# Side-chain swaps in a nanobody against a pseudouridine synthase

The target was a pseudouridine synthase from unclassified Porticoccaceae, possibly a single domain of it: MKERYDRINVMLDALEAELRSAHLWDAEKPSEEDLRSIEPFAVDKLSFNQWLQFIFIQRIRATCEQKGSLPGVCSISPMAEEFYQAKEVDASKIIKLLASIDDLITNA

The starting nanobody, numbered sequentially along the chain, was: QVQLQESGGGLVQAGGSLRLSCTVSGRTSRFRTDGWFRQAAGKGREFVAAMESPVLMIYHTDSVKGRFTISKDSAKNTMYLQMNSLKPEDTAVYYCAHGGVSLEYYEPSSYANWGQGTQVTVSS

This is the structural model for those sequences.
Amino acid sequence: MKERYDRINVMLDALEAELRSAHLWDAEKPSEEDLRSIEPFAVDKLSFNQWLQFIFIQRIRATCEQKGSLPGVCSISPMAEEFYQAKEVDASKIIKLLASIDDLITNA
Amino acid sequence: QVQLQESGGGLVQAGGSLRLSCTVSGRTSRFRTDGWFRQAAGKGREFVAAMESPVLMIYHTDSVKGRFTISKDSAKNTMYLQMNSLKPEDTAVYYCAHGGVSLEYYEPSSYANWGQGTQVTVSS
């Protein structure tokens, strides 16, 4: 319980650090209206990086802070692998961290 | 326009199982949150389970964790809620919802589209 939240937070901090080091951490977040847009904006404009930074990390940190229910299944790393391969960015550390986070959330 | 149609509700004895289906038609976004909610008589709509796509993330409310499973068949544009080990407390009208805000997957007000609901009654 407490140990699980602490371990997840350590991994999320490491993930943020790697994203910042790779210049994949944006300073300005999308508006609430842009995040709520589910039709053309989400289909065409929301990148995997924006989802990761502004939706996933924020939600899991808030869940851990509130000691709330974590996802029962988390499988982000396959999409991360696909996304970064197409961009020709060396994201091997980011992908490994995401795989570890997937495993910790799903199997803990 | 997105339209949702639930099916699979009914009467079942405690300990039994049901599978609800929600067929989604119309244009949907790539990153989306879909969910199941329920409403018992005299109560508000309560979060049951949610699924995020295309990354796979699944959430369940604590009282159904381990008993209910949300899944999707993309070829049929159909979302499912498999309900096992049913209890009388699970008696409610079950709604599927589409177009939720990922940060607020548990909030009914964050979903853009709803089905009409299907009754699930669990007898003791």
């Amino acid at each position: 319980m407490k140990e699980r939240y602490d371990r997840i937070n350590v991994m999320l901090d490491a993930l943020e650090a790697e994203l910042r080091s790779a210049h994949l951490w944006d300073a300005e977040k999308p508006s609430e209206e842009d995040l709520r847009s589910i039709e053309p904006f989400a289909v065409d404009k929301l990148s995997f990086n924006q989802w990761l930074q502004f939706i996933f990390i924020q939600r899991i940190r808030a869940t851990c802070e509130q000691k709330g229910s974590l996802p029962g299944v988390c499988s982000i790393s396959p999409m991360a692998e696909e996304f970064y391969q197409a961009k020709e960015v060396d994201a091997s550390k980011i992908i490994k961290l995401l795989a570890s986070i997937d495993d910790l959330i799903t199997n803990a | 326009q997105v339209q949702l149609q639930e099916s699979g509700g009914g009467l079942v004895q405690a300990g039994g199982s049901l599978r609800l289906s929600c067929t989604v038609s119309g244009r949907t976004s790539r990153f989306r949150t879909d969910g199941w909610f329920r409403q018992a008589a005299g109560k508000g709509r309560e979060f049951v389970a949610a699924m995020e796509s295309p990354v796979l993330m699944i959430y369940h409310t604590d009282s159904v964790k381990g008993r209910f499973t949300i899944s999707k068949d993309s070829a049929k544009n159909t979302m499912y809620l498999q309900m096992n080990s049913l209890k009388p407390e699970d008696t409610a009208v079950y709604y599927c919802a589409h177009g939720g805000v990922s940060l607020e997957y548990y909030e009914p007000s964050s979903y853009a589209n709803w089905g009409q609901g299907t009754q699930v009654t669990v007898s003791s």

All structures and outcomes here are a model's predictions, plausible but not experimentally verified.

## 1. S29->P/L56->M

Predicted affinity following S29->P/L56->M turned out higher. In CDR1, proline kept serine's contact with target I38 and added E39, perhaps also stiffening the loop. In CDR2, methionine preserved the backbone hydrogen bond to target S75 but lost leucine's packing against target V73. Neither swap could be credited alone, and both entered the parent sequence.

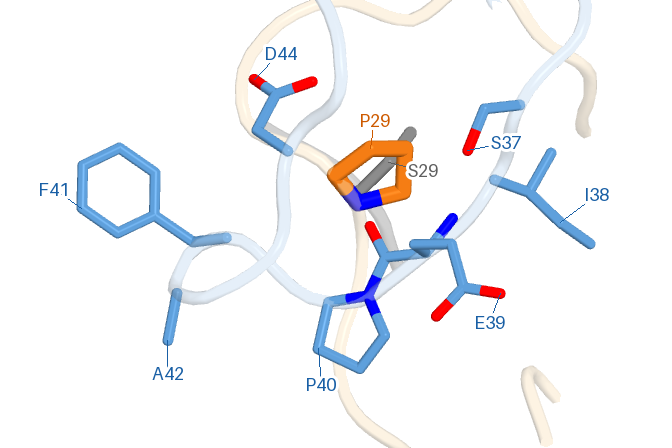
S29->P beside target I38, E39 and P40, with the old side chain gray, the new one orange and target residues blue. Only one of the repeated predictions is pictured each time, with dashes for its possible hydrogen bonds; the discussion ignores those that don't recur across predictions.

## 2. F31->V/V55->L/Y59->T

F31->V/V55->L/Y59->T sent predicted binding far below the parent sequence. The variant could not be placed reliably. Binder F31 and V55 had shared target F48, W51 and M79, while binder Y59 had hydrogen-bonded to target R59. Removing two rings and enlarging the valine may have spoiled that fit.

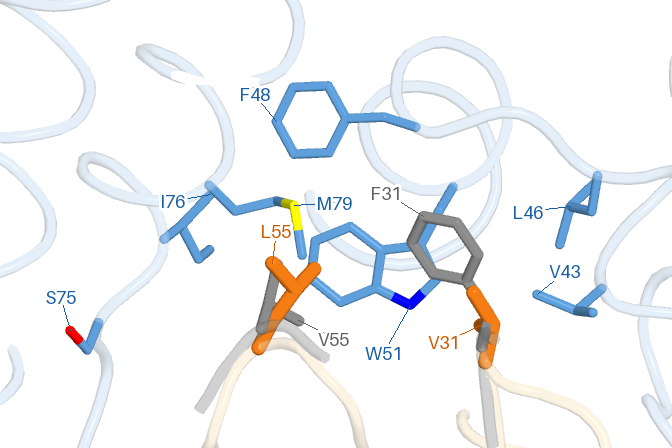
F31->V/V55->L near target F48, W51 and M79.

## 3. Y59->R/S102->G

The model suggested that Y59->R/S102->G loosened binding. Arginine still lay against target P71, but traded tyrosine's hydrogen bond to target R59 for a close, probably repulsive, pairing of positive charges. In CDR3, serine had held no steady contact, and glycine only grazed the target.

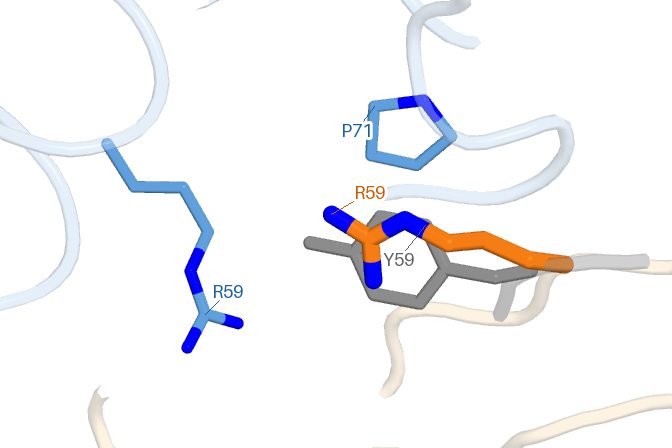
Y59->R beside target R59 and P71.

## 4. H98->D/G99->F

Computed affinity after H98->D/G99->F was essentially unchanged. Both CDR3 residues had brushed target I38. Aspartate made no lasting contact, while phenylalanine settled against target R36. Binder R30 lost its backbone hydrogen bond to target D44, so gains and losses may have cancelled. The parent sequence stayed.

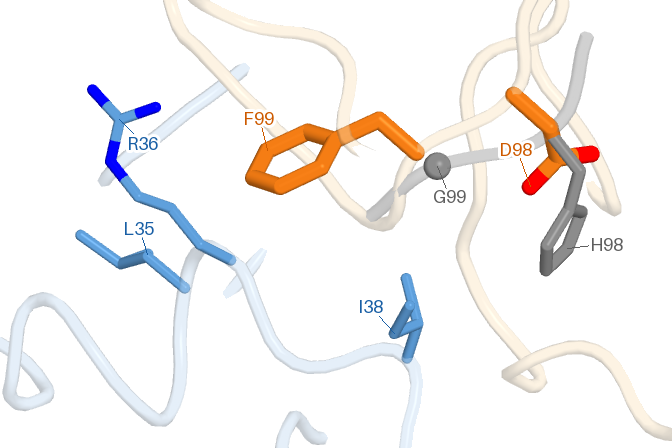
H98->D/G99->F near target L35, R36 and I38.

## 5. M57->S/G100->A

With M57->S/G100->A, predicted binding fell sharply. No dependable complex emerged. Binder M57 had nestled among target W51, F56, P71, C74 and I76, a hydrophobic pocket that a small, polar serine would probably leave empty. Binder G100 had only skimmed target L35 through I38.

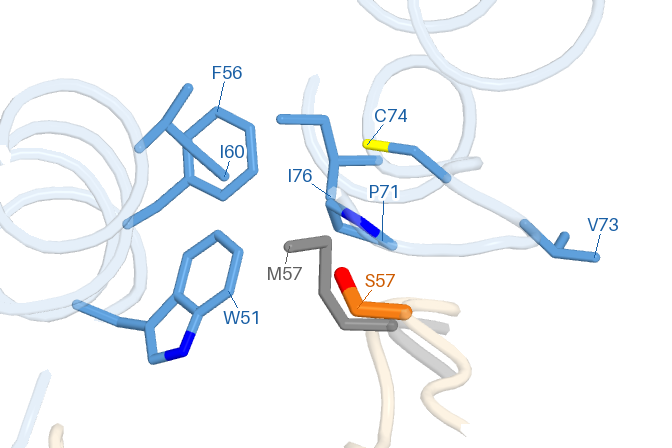
M57->S among target W51, F56, P71, C74 and I76.

## 6. F31->I/E52->Q/L103->S

Modelling indicated that F31->I/E52->Q/L103->S greatly weakened binding. The pose became uncertain. Isoleucine removed the ring that had spanned target L46, S47, F48, W51 and M79, and neutral glutamine could not reproduce binder E52's salt bridge to target R59. Binder L103 had made only glancing contacts, so the first two swaps were the likelier causes.

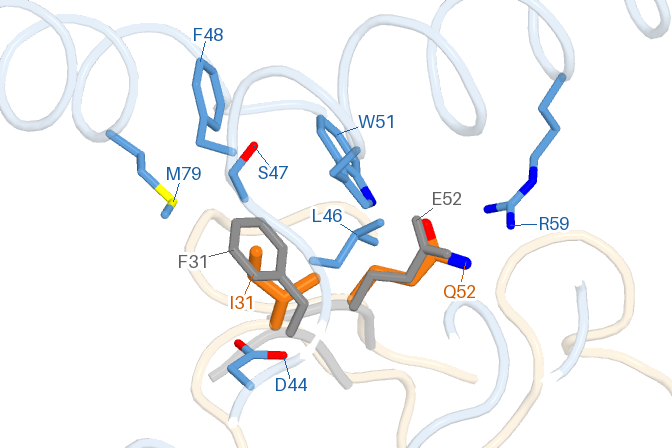
F31->I/E52->Q, laid onto the parent sequence's pose, near target F48, W51 and R59.

## 7. S102->P

Predicted affinity following S102->P came out lower. Unlike serine, proline rested against target I55 and made a backbone hydrogen bond to target R59. Binder Y59 and V101 also gained packing, although binder F31 lost target L46. These mostly favorable changes did not explain the decline.

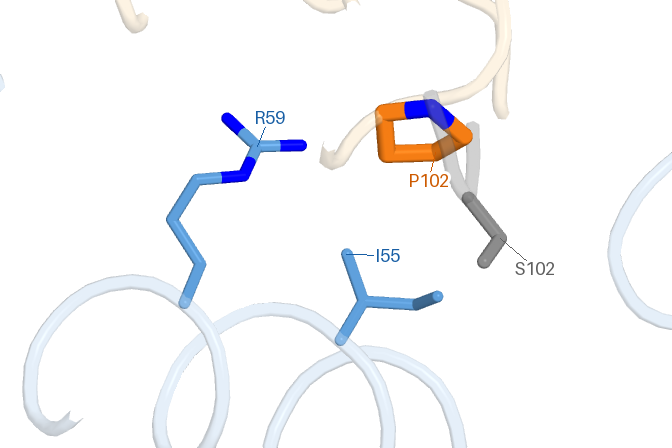
S102->P near target I55 and R59, with the old binder laid onto the new pose.

## 8. G100->A

G100->A raised predicted binding above the parent sequence. Where glycine had merely skimmed the surface, alanine's methyl group met target L35. Binder R27 gained packing and a hydrogen bond to the backbone of target I38, and binder Y59 reached target L70, although binder R30 lost its bond to target D44.

Alanine may have steadied CDR3 while filling a small gap, and it was carried forward. Its benefit alone implicated M57->S in variant 5.

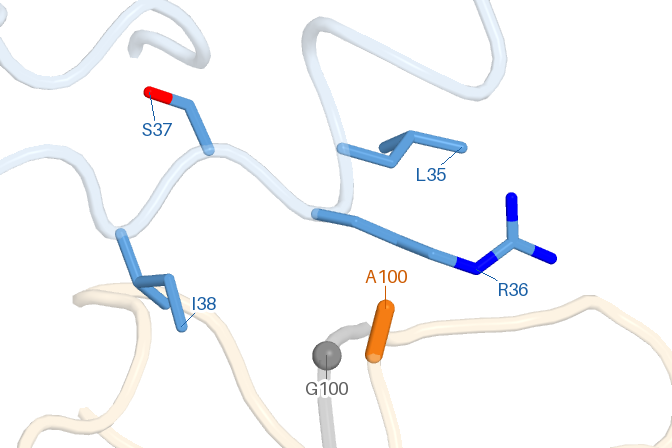
G100->A beside target L35, R36, S37 and I38.

## 9. R27->K/P54->V

The model suggested that R27->K/P54->V loosened binding drastically. It found no convincing placement. Binder R27 had engaged target I38 and P40, and binder P54 had leaned on target M79. Lysine offers fewer hydrogen-bond donors, and losing proline may have reshaped CDR2, but the effects could not be separated.

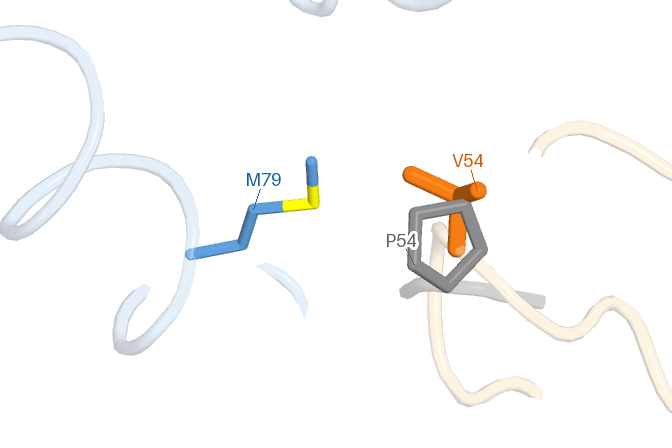
P54->V, laid onto the parent sequence's pose, beside target M79.

## 10. R32->Y/M56->L/Y106->D

Computed affinity after R32->Y/M56->L/Y106->D was higher. Restoring leucine recovered the packing against target V73 and kept the backbone bond to target S75. Binder positions 32 and 106 had no steady contacts before or after, though indirect effects were possible.

Binder R27 lost its hydrogen bond and binder F31 lost target M79, so the contacts explained the gain only partly. All three swaps joined the parent sequence.

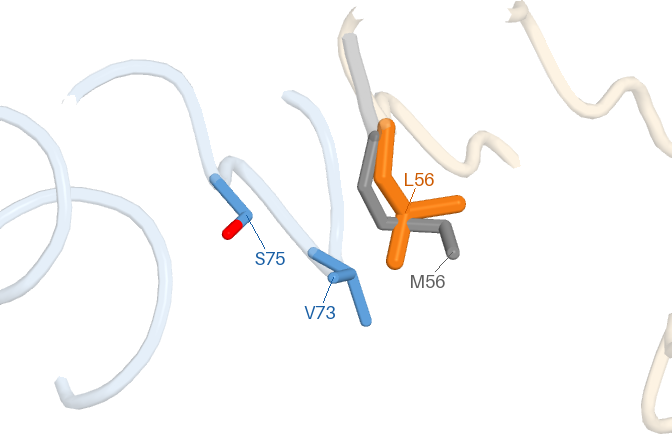
M56->L beside target V73 and S75.

## 11. T28->M/R30->Y

T28->M/R30->Y brought predicted binding down. Binder position 28 grazed target I38 either way. Replacing a lightly engaged arginine, tyrosine contacted target P40, F41 and M79 and formed a backbone bond with target S37. Binder R27 lost target P40, possibly through crowding, but the contacts offered no clear explanation.

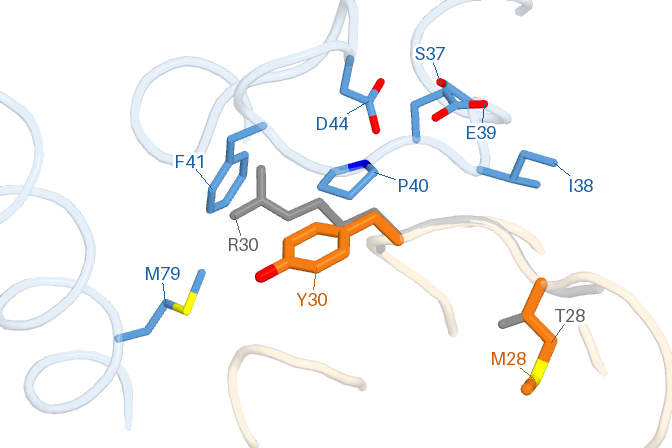
T28->M/R30->Y near target S37, I38, P40, F41 and M79.

## 12. D34->N

In the model, D34->N left binding about the same. Neither residue at this CDR1 position held a steady target contact, so the charge apparently mattered little. The swap was not kept.

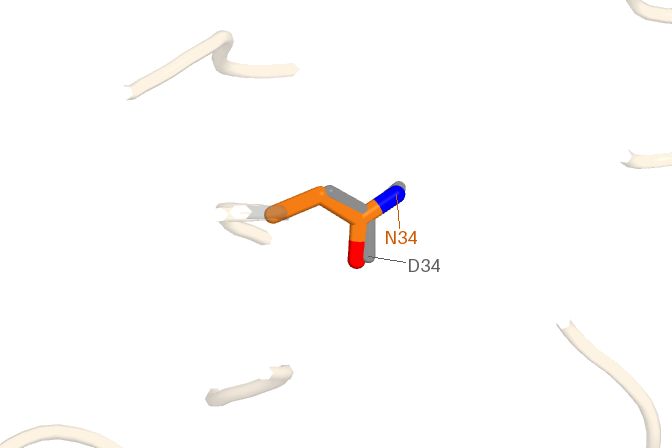
D34->N, with no target residue close enough to draw.

## 13. D34->N/E104->Y

Predicted affinity following D34->N/E104->Y was also about level. Neither position engaged the target steadily, before or after. Binder R27 lost target P40 and binder V101 lost target I55, with no evident cost. The parent sequence remained.

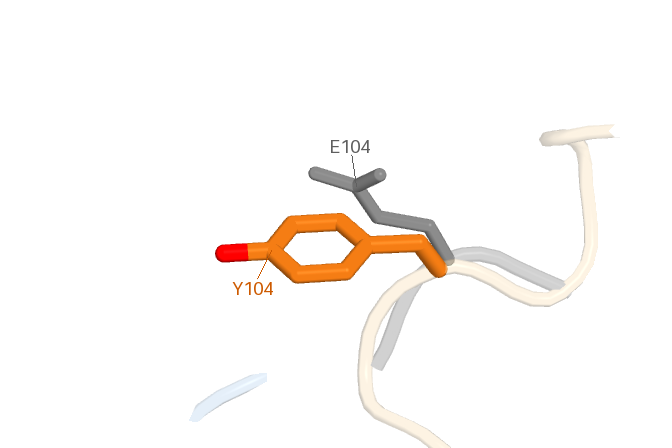
E104->Y, with no target residue close enough to draw.

## 14. V55->L/I58->G/V101->W

With V55->L/I58->G/V101->W, predicted binding dropped steeply. The complex could not be modelled with confidence. Both binder valines had fitted against target W51, where larger side chains might clash. Binder I58 had paired its backbone with target G72 and V73, an arrangement that flexible glycine could destabilize.

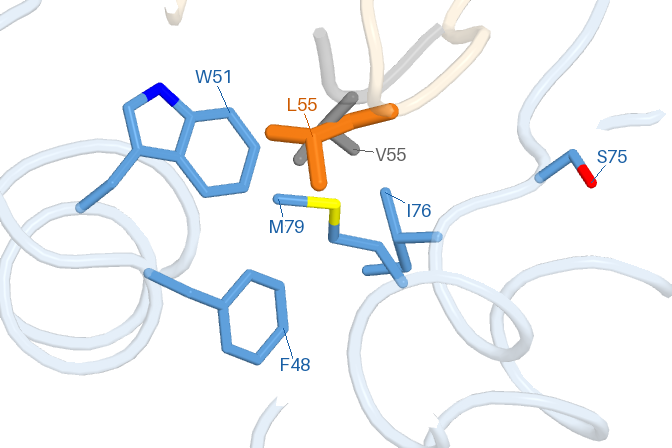
V55->L among target F48, W51, I76 and M79.

## 15. I58->W

Modelling indicated that I58->W alone severely weakened binding. Again no trustworthy pose emerged. Isoleucine had lain against target V73 while its backbone paired with that strand. Beta-branched side chains favor strand geometry, which may explain why both variants replacing this one fared poorly.

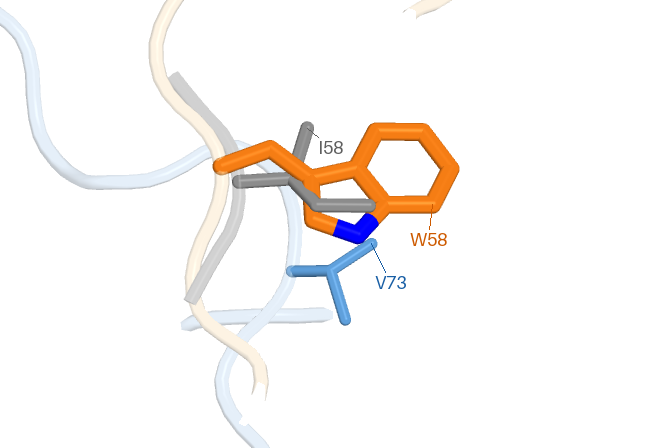
I58->W beside target V73.

## 16. L56->Q/M57->I/Y59->I

Computed affinity after L56->Q/M57->I/Y59->I was far lower. Glutamine kept the backbone bond to target S75 but lost leucine's packing with it and target V73. Isoleucine at 57 retained methionine's partners and added target I76. Isoleucine at 59 kept target P71 but gave up target L70 and the hydrogen bond to target R59.

Binder L103 also lost its bond to that arginine. The losses along the strand and around the arginine plausibly added up.

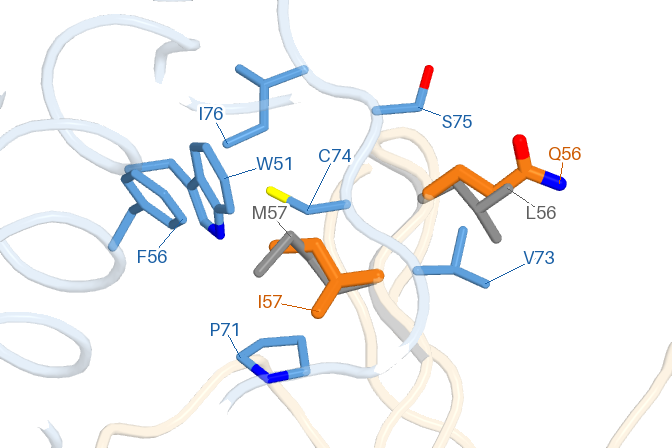
L56->Q/M57->I near target W51, F56, V73 and S75.

## 17. T28->F/Y105->S

T28->F/Y105->S left predicted binding roughly flat. Phenylalanine, like threonine, barely reached the target, while serine gave up most of tyrosine's contact with target R59. Binder L103 lost target Q58, but binder R30 gained a hydrogen bond to the backbone of target L46, perhaps compensating. Neither swap was kept.

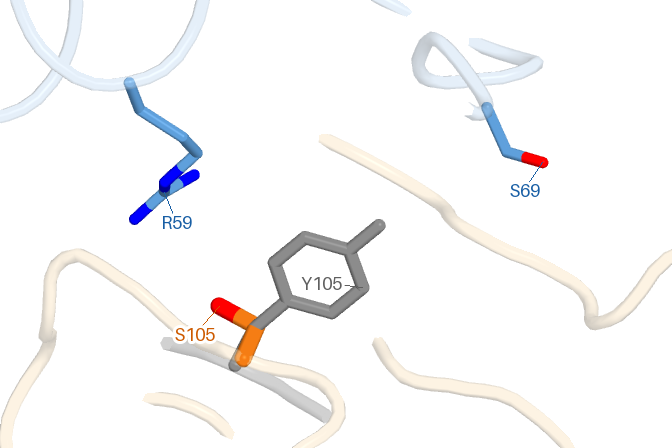
Y105->S near target R59 and S69.

## What the predictions favor

The best design was variant 10, carrying S29->P/R32->Y/G100->A/Y106->D relative to the start. It was predicted to bind far better than the starting nanobody, with moderate confidence in the interface.

Its sequence was: QVQLQESGGGLVQAGGSLRLSCTVSGRTPRFYTDGWFRQAAGKGREFVAAMESPVLMIYHTDSVKGRFTISKDSAKNTMYLQMNSLKPEDTAVYYCAHGAVSLEYDEPSSYANWGQGTQVTVSS

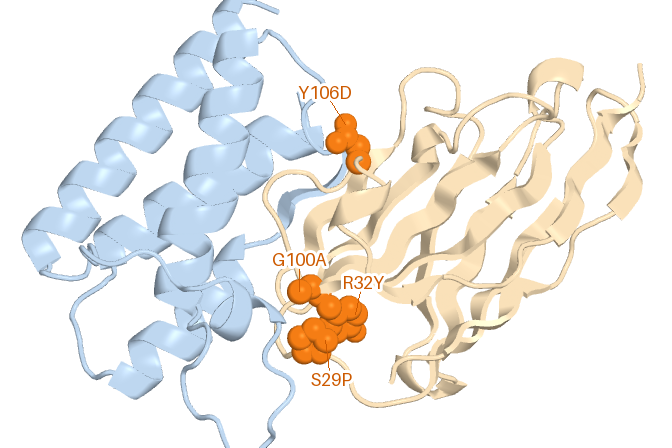
The whole final complex, with the target pale blue, the binder pale orange and side chains differing from the start as orange spheres.

The predictions favored close-fitting hydrophobic side chains around target W51: aromatic F31, compact V55 and V101, and long M57 on the binder, with P54 alongside. Binder L56 and I58 suited the target strand from G72 to S75, combining backbone pairing with packing against target V73.

Target R59 appeared to want an acidic partner and hydrogen-bond acceptors, supplied by binder E52, Y59 and the CDR3 backbone. Near target L35 through I38, the model preferred alanine to glycine at binder position 100 and accommodated proline at 29.

The clearest swaps to avoid were tryptophan at binder position 58, proline at 102 and, by inference, serine at 57. Evidence from combined swaps also argued against a positive charge at 59, shrinking F31 or enlarging V55. Extra contacts alone did not guarantee better predicted binding.